# Reading a nanobody interface, side chain by side chain

The nanobody in this post covers a largely helical surface of a target called Coil containing protein. Small alanines and greasy leucines lie in the middle of the patch, with acidic and polar side chains around them.

Target sequence: MATEIKGESMIKVDLQKAKALAHGVRRAKRTEKFAPLDIKATIPGEAVEAENQRQVIRETDQAAQLLIDDAVDVDELKQTLNSL

Starting nanobody: EVQLVESGGGLVQPGGSLRLSCAASGFPFISAFLYWVRQAPGKGLEWVSEITALTGKTKYPQSVRGRFTISRDNAKNTLYLQMNSLRPEDTAVYYCAKLKDGPKRKYPTPDDLVRGQGTLVTVSS

Structure prediction before any mutation:
Amino acid sequence: MATEIKGESMIKVDLQKAKALAHGVRRAKRTEKFAPLDIKATIPGEAVEAENQRQVIRETDQAAQLLIDDAVDVDELKQTLNSL
Amino acid sequence: EVQLVESGGGLVQPGGSLRLSCAASGFPFISAFLYWVRQAPGKGLEWVSEITALTGKTKYPQSVRGRFTISRDNAKNTLYLQMNSLRPEDTAVYYCAKLKDGPKRKYPTPDDLVRGQGTLVTVSS
């Protein structure tokens, strides 16, 4: 039966949209963090430390991706993005 | 090289409290999902707590919820387990653990974990 559509269904749709936006923010923050390290990776004597820092960024991004995917509300999404 | 070193185990009476520590090194601590698991004599591994990377959200199985508290100190690369209202059935070797291959969407299995050598907790009169 067609029933009230402005209740729980709308809340779930809003969360999925919020997750998609959060992933966009996550990817943008990753790109910003990589940009200076991509430059340093081309400089002899700085490349090893630059790659170590890039690895930390990759692991942080992987953890953030999982936390966004598993979030049950917008507050959890905000907490994840604020930790980045 | 990943190192996880548990400490703080010992003998306590039922109803008592104990705090376990886990010193970690060799990986980006703040980016790791971390776990306490335990193995009672003659039994398989059992999850007793999870704390997420980044946000520090915690999860507990029903068997320990309300009695155990996991926490992490990212400045010291140390994971803790506060155990209160201990029962004889909490007797086990307790292990600090992390995921081998990064975060997974499913509950980790024993094969997914790197763990330390463990610390023995005995709860007996």

All structures and binding effects here are computed rather than measured, and may be mistaken. Residues are numbered sequentially along each chain, without an antibody numbering scheme. Each step makes substitutions in the binding loops (CDR1, CDR2 and CDR3) of the parent, the best nanobody so far.

## Step 1: Positions 53 and 54

Q: In CDR2, Ala53 grazes the target's Ala63 and Leu67, while Leu54 rests on both and on Ala64. What do Ala53→Thr and Leu54→Tyr do?

A: Predicted affinity is much lower, and the nanobody cannot be placed reliably. Two larger neighbours may crowd the helix.

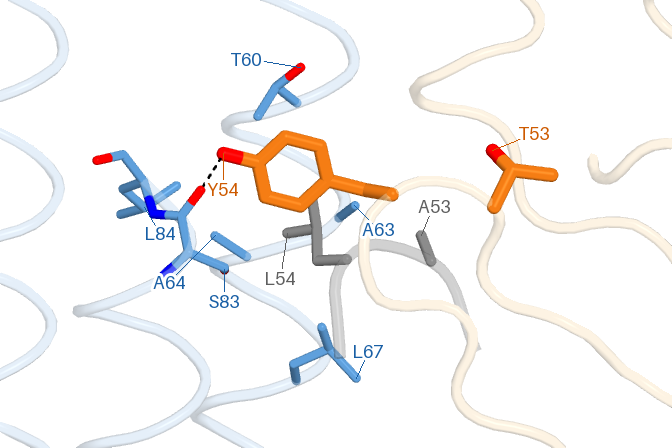
Ala53→Thr and Leu54→Tyr near target Ala63, Ala64 and Leu67, with old side chains gray, new ones orange and target residues blue. Only one of the repeated predictions is pictured each time, with dashes for its possible hydrogen bonds; the text follows the consensus of the predictions, so the two can differ.

## Step 2: Positions 33 and 55

Q: Phe33 in CDR1 covers target Ala63 and Leu67, and Thr55 in CDR2 meets target Gln79. How do Phe33→Leu and Thr55→Ser fare?

A: This variant is expected to be a far weaker binder, with no dependable binding geometry. Trimming both side chains may remove too much nonpolar contact.

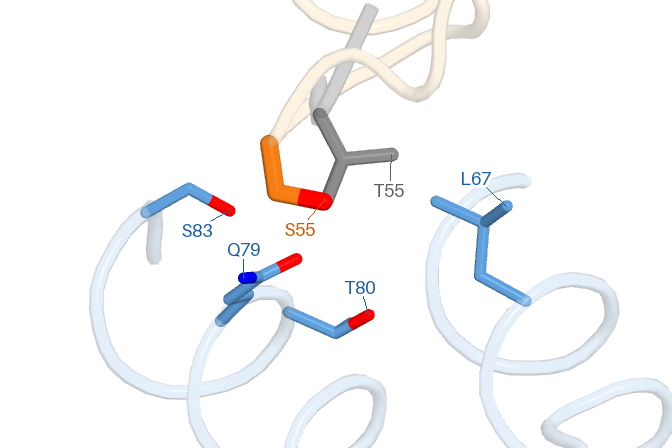
Thr55→Ser beside target Gln79, Thr80 and Ser83.

## Step 3: Positions 54 and 57

Q: Leu54 sits on the nonpolar patch, while CDR2's Lys57 touches target Glu76 and hydrogen-bonds to Gln79. What about Leu54→Met with Lys57→Glu?

A: The pair is predicted to weaken binding sharply, and no convincing complex forms. Repulsion between the new glutamate and target Glu76 is one plausible cause.

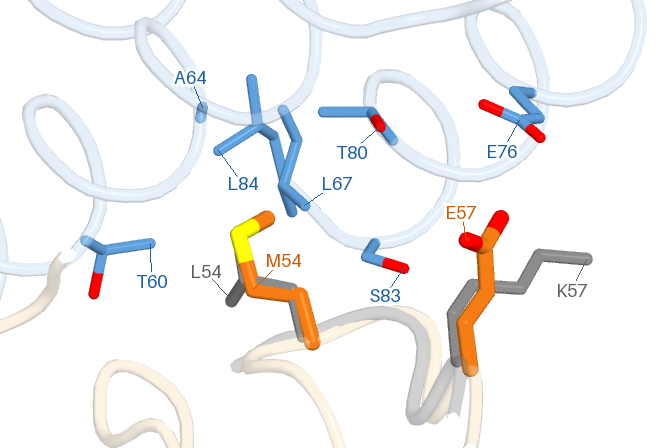
Leu54→Met and Lys57→Glu with target Ala64, Leu67 and Glu76.

## Step 4: Positions 55 and 105

Q: Thr55 contacts target Gln79, and Arg105 in CDR3 lies against target Leu66 while forming a salt bridge with Asp70. What follows from Thr55→Glu and Arg105→Ser?

A: The variant is far inferior by the score, and its placement is uncertain. Serine cannot form that salt bridge, and added negative charge probably suits this acidic surface poorly.

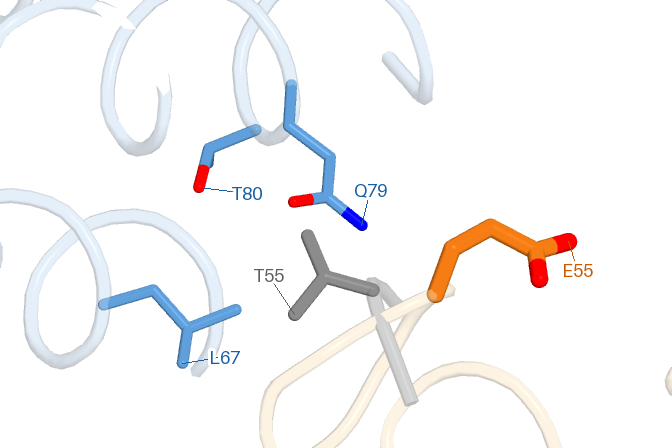
Thr55→Glu near target Leu67, Gln79 and Thr80.

## Step 5: Positions 28 and 33

Q: Within CDR1, Pro28 leans on target Val56 and Glu59, and Phe33 on Ala63 and Leu67. How does the loop take Pro28→Glu and Phe33→Met?

A: The nanobody is predicted to bind much more weakly. No trustworthy structure shows why, but an acid near target Glu59 and the missing aromatic ring are both suspects.

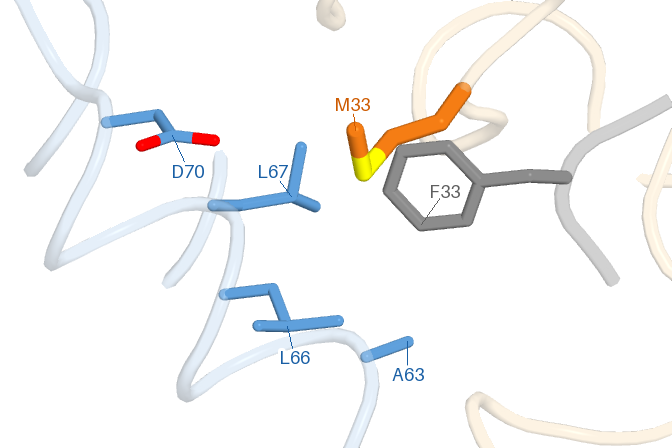
Phe33→Met facing target Ala63, Leu66 and Leu67.

## Step 6: Positions 33 and 53

Q: Phe33 and, more faintly, Ala53 both touch target Ala63 and Leu67. What happens with Phe33→His and Ala53→His?

A: Predicted affinity falls steeply, leaving no clear docking arrangement. Polar histidines probably find few hydrogen-bond partners on this greasy spot.

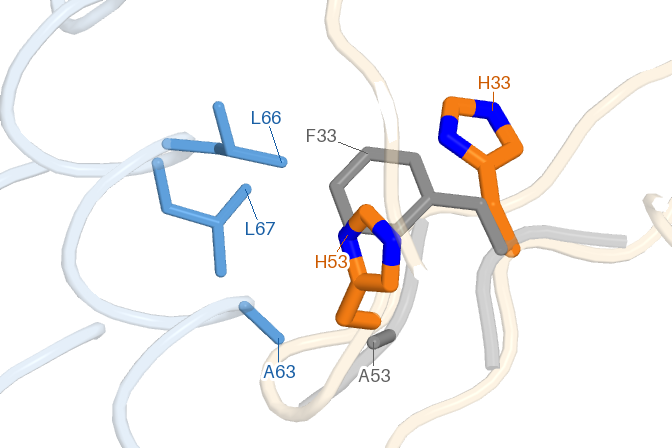
Phe33→His and Ala53→His by target Ala63, Leu66 and Leu67.

## Step 7: Positions 28 and 31

Q: Pro28 contacts target Val56 and Glu59, while nearby Ser31 touches target Glu59 and hydrogen-bonds to Thr60. What do Pro28→Thr and Ser31→Ala bring?

A: They are predicted to strengthen binding, and both enter the parent. Thr28 keeps the Val56 contact and hydrogen-bonds to Glu59, whereas proline has no hydrogen to donate. Ala31 still touches Glu59 but gives up the bond to Thr60. The trade appears favorable, though neither substitution is tested alone.

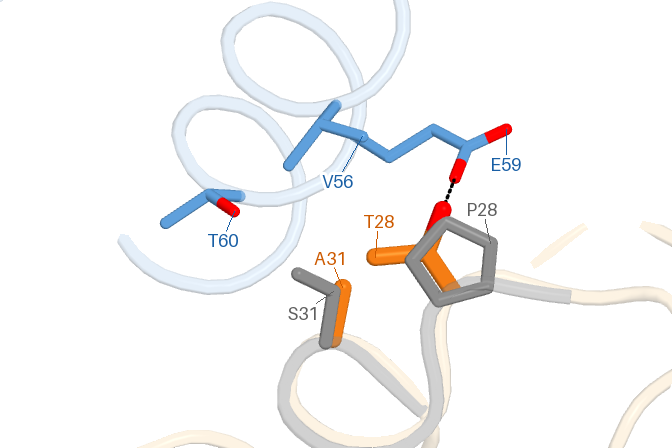
Pro28→Thr and Ser31→Ala with target Val56, Glu59 and Thr60.

## Step 8: Positions 54 and 57

Q: Leu54 now spans target Thr60, Ala63, Ala64 and Leu67. Lys57 makes a salt bridge to target Glu76 and a hydrogen bond to Gln79. How do Leu54→Val and Lys57→Gln compare?

A: The result is inferior by the score. Val54 reaches only Ala63 and Leu67, and Gln57 keeps the hydrogen bond but loses the salt bridge. Shorter reach and lost charge could both contribute.

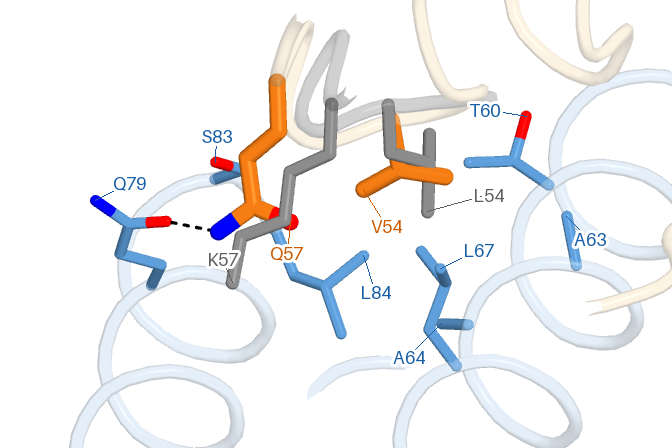
Leu54→Val and Lys57→Gln near target Ala63, Leu67 and Gln79.

## Step 9: Positions 55 and 57

Q: Thr55 lies against target Gln79 and Thr80, and Lys57 engages target Glu76 and Gln79. What is the effect of Thr55→Leu and Lys57→Tyr?

A: Predicted affinity is lower. Leu55 touches target Gln79 and Ser83, and Tyr57 keeps both of lysine's partners but has no charge to offer Glu76. Leu54 also loses target Thr60 and Ala63, suggesting that the added bulk unsettles CDR2.

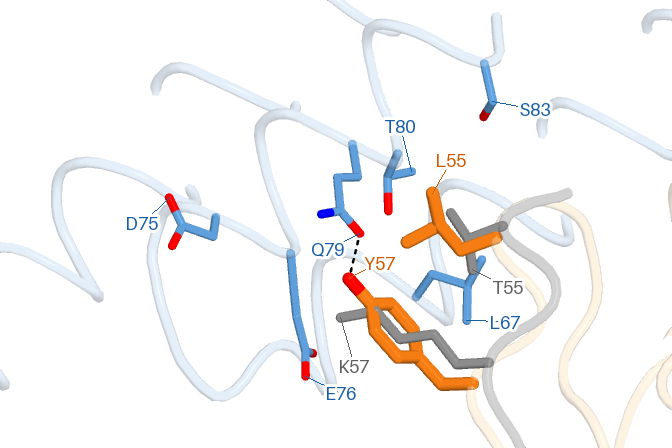
Thr55→Leu and Lys57→Tyr beside target Glu76, Gln79 and Ser83.

## Step 10: Positions 33 and 52

Q: Phe33 and CDR2's Thr52 both contact target Leu67. Where do Phe33→Leu and Thr52→Ile lead?

A: Predicted affinity is about the same, so the parent stays. Leu33 makes no lasting contact, while Ile52 holds Leu67. Leu54 moves from target Ala63 and Leu67 to Ser83 and Leu84, adding a backbone hydrogen bond with Ser83. Gains in CDR2 may offset the lost ring.

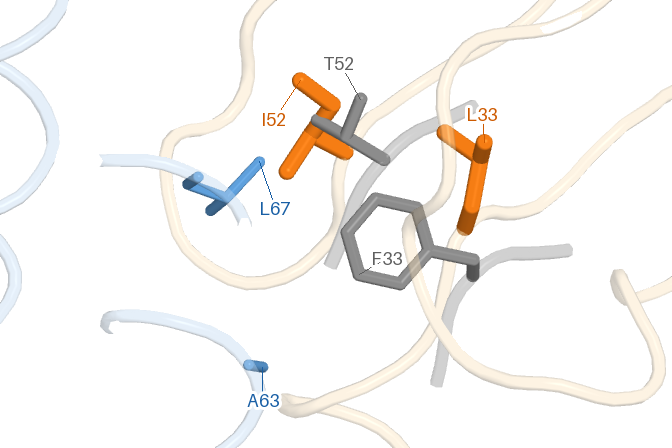
Phe33→Leu and Thr52→Ile with target Ala63 and Leu67.

## Step 11: Positions 52 and 103

Q: Thr52 touches target Leu67, and Pro103 in CDR3 touches target Leu66. What if Thr52→Ile comes with Pro103→Ile?

A: This design is expected to be a stronger binder and becomes the parent. Ile52 rests on Leu67, a natural hydrophobic match, while Ile103 finds no steady partner and Thr55 loosens from target Gln79. Leu54 repeats its move to target Ser83 and Leu84, which suggests that the shared Ile52 drives that shift. The contacts do not explain what Ile103 contributes.

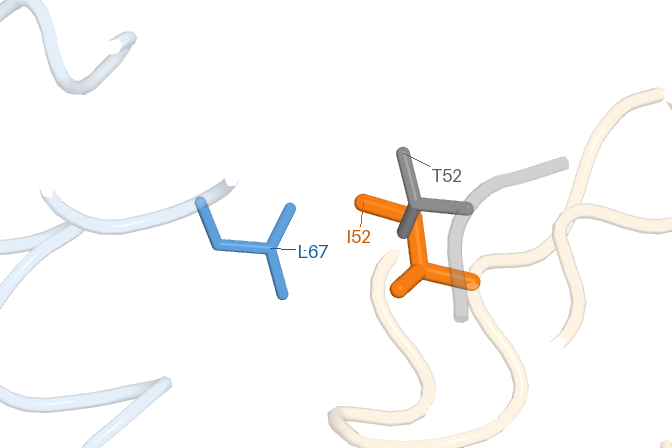
Thr52→Ile next to target Leu67.

## Step 12: Positions 28 and 33

Q: Thr28 touches target Val56 and hydrogen-bonds to Glu59, and Phe33 meets target Leu67. How do Thr28→Arg and Phe33→Leu perform?

A: They are predicted to weaken binding greatly, and the complex is no longer modelled reliably. Since Leu33 is tolerated in step 10, suspicion falls on the long arginine despite the acid nearby, although the parent differs here.

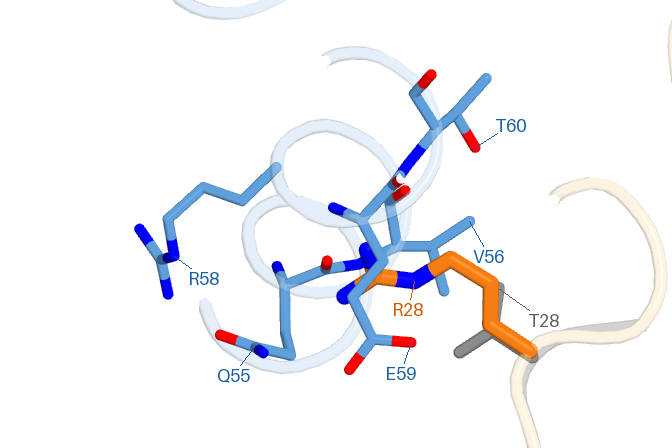
Thr28→Arg, overlaid on the parent's pose, near target Val56, Arg58 and Glu59.

## Step 13: Positions 31 and 104

Q: Ala31 sits against target Glu59, while Lys104 in CDR3 has no consistent target contact. What comes of Ala31→Leu and Lys104→Arg?

A: A much weaker binder is expected, with no settled position on the target. Leucine may be too big for a site that accepts serine and alanine, though the arginine cannot be ruled out.

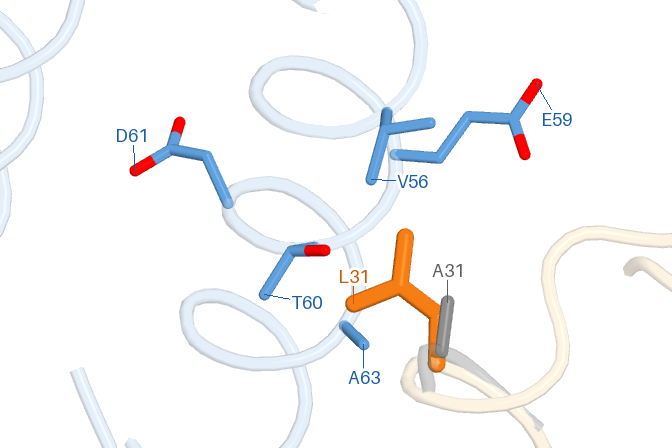
Ala31→Leu, overlaid on the parent's pose, near target Glu59, Thr60 and Ala63.

## Step 14: Positions 28 and 55

Q: Thr28 engages target Val56 and Glu59, while Thr55 only brushes target Leu67, Gln79, Thr80 and Ser83. What about Thr28→Tyr and Thr55→Asp?

A: By the score, the pair is far inferior. Tyr28 extends to target Gln55 but loses the hydrogen bond to Glu59. Asp55 makes a backbone hydrogen bond with Gln79, while Leu54 regains target Ala63 and loses its bond to Ser83. The lost bonds and extra negative charge may outweigh the new contacts.

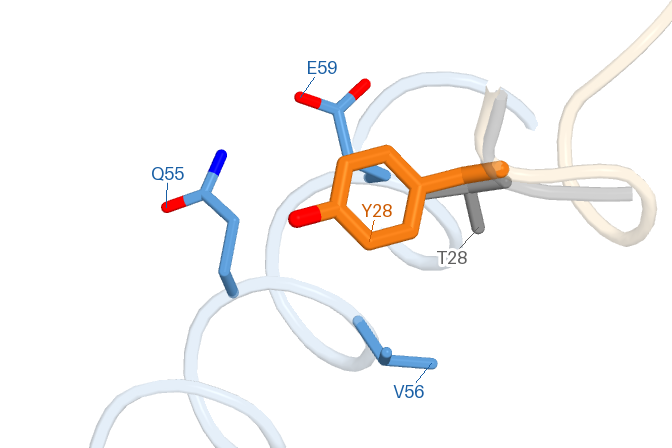
Thr28→Tyr with target Gln55, Val56 and Glu59.

## Step 15: Positions 54 and 105

Q: Leu54 nestles among target Thr60, Ala64, Ser83 and Leu84, whereas Arg105 has no stable partner in this parent. What do Leu54→Asn and Arg105→Tyr do?

A: Predicted affinity is far lower. Asn54 hydrogen-bonds to the backbone of Thr60, and Tyr105 meets target Leu67 and Asp70, but the nanobody shifts and Lys57 loses its salt bridge to target Glu76. A polar residue at 54 probably removes a hydrophobic anchor.

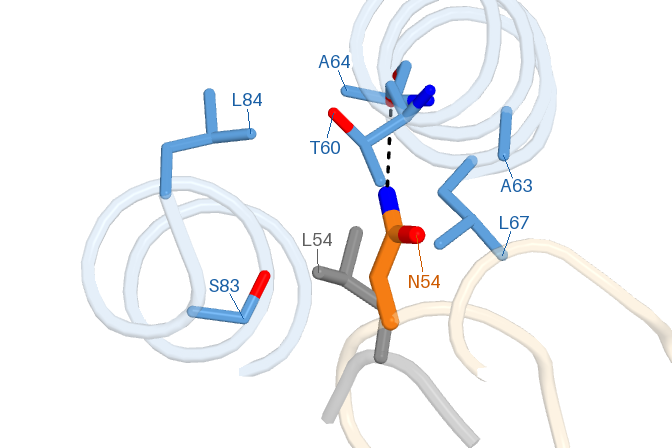
Leu54→Asn among target Thr60, Ala64, Ser83 and Leu84.

## Step 16: Positions 102 and 105

Q: Neither Gly102 nor Arg105 in CDR3 holds the target steadily. How do Gly102→Ile and Arg105→Tyr fare?

A: The variant is predicted to bind more tightly, and both substitutions are carried forward. Ile102 covers target Ala63 and Leu66, while Tyr105 lies across target Leu66, Leu67 and Asp70, hydrogen-bonding to the last. Lys106 gains a salt bridge to Asp70, and Thr55 settles against target Thr80. CDR3 appears to bury more nonpolar surface, and tyrosine's fit here points to Asn54 as the likelier problem in step 15.

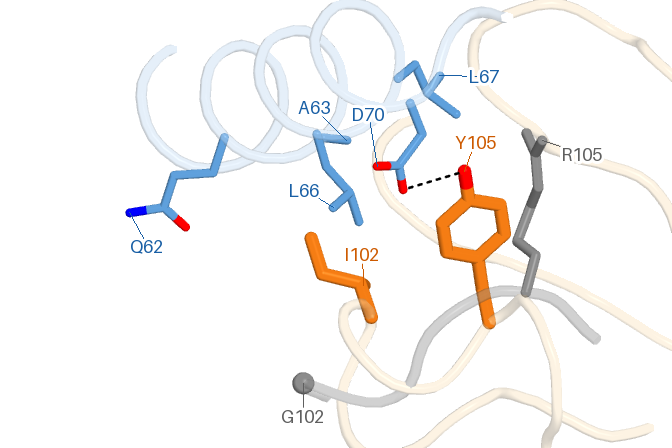
Gly102→Ile and Arg105→Tyr with target Ala63, Leu66, Leu67 and Asp70.

## Step 17: Positions 33 and 54

Q: Phe33 contacts target Leu67, and Leu54 reaches target Thr60, Ala64, Ser83 and Leu84. What follows from Phe33→Met and Leu54→Gly?

A: Binding is predicted to weaken drastically, and no reliable complex emerges. Glycine would leave leucine's space empty and loosen the loop, and losing the ring may add to the cost.

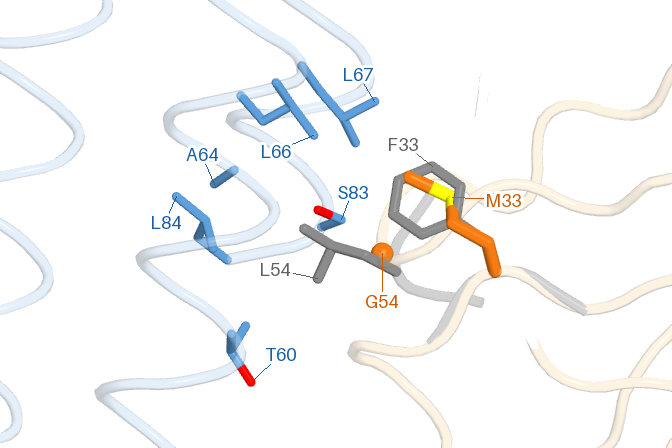
Phe33→Met and Leu54→Gly near target Ala64, Leu67 and Leu84.

## Step 18: Positions 54 and 102

Q: Leu54 lies between target Thr60, Ala64, Ser83 and Leu84, and Ile102 covers target Ala63 and Leu66. What happens with the isomer swaps Leu54→Ile and Ile102→Leu?

A: The nanobody is predicted to bind far more weakly, so the parent stands. Ile54 keeps Thr60 and the backbone bond with Ser83 but loses Ala64 and Leu84, and Leu102 loses Leu66. With size unchanged, the position of the branch seems to matter.

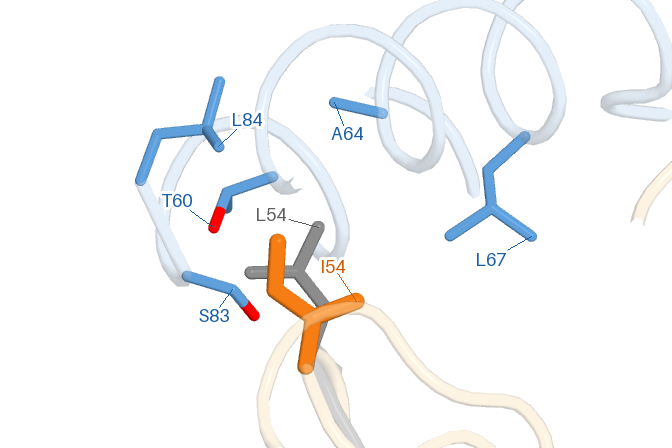
Leu54→Ile among target Thr60, Ala64, Ser83 and Leu84.

## The resulting design

The best design comes from step 16 and is far superior to the start by the score, with a confidently modelled interface. It carries Pro28→Thr, Ser31→Ala, Thr52→Ile, Gly102→Ile, Pro103→Ile and Arg105→Tyr.

Final nanobody: EVQLVESGGGLVQPGGSLRLSCAASGFTFIAAFLYWVRQAPGKGLEWVSEIIALTGKTKYPQSVRGRFTISRDNAKNTLYLQMNSLRPEDTAVYYCAKLKDIIKYKYPTPDDLVRGQGTLVTVSS

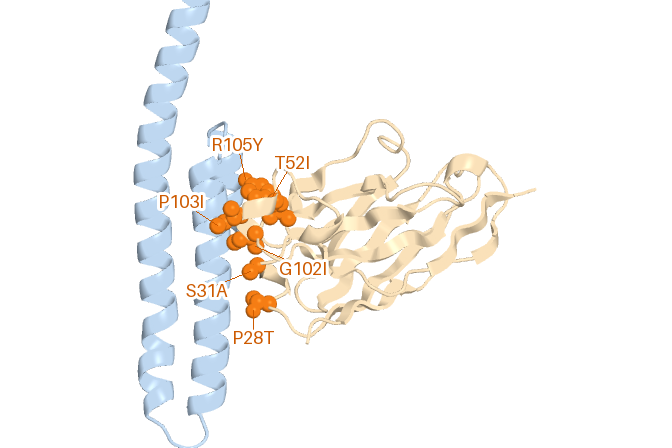
The whole final complex, with the target pale blue, the nanobody pale orange and side chains that differ from the start as orange spheres.

## What this target wants

The predictions favor a closely fitted hydrophobic centre. Binder Leu54 fits among target Thr60, Ala64, Ser83 and Leu84, and every variant that replaces it is inferior by the score. Binder Phe33 and Ile52 share target Leu67, while binder Ile102 and Tyr105 cover the stretch from target Ala63 to Asp70.

At the rim, they favor partners for the target's acids: hydrogen bonds from binder Thr28 to Glu59 and Tyr105 to Asp70, and positive charge from binder Lys57 and Lys106 for Glu76 and Asp70, respectively. Compact residues suit binder positions 31 and 55.

The predictions argue against acids at binder positions 28, 55 and 57, bulk at 28, 31 and 53, and polar replacements at 33 and 54. Because the substitutions come in pairs, each of these single-position preferences remains an inference.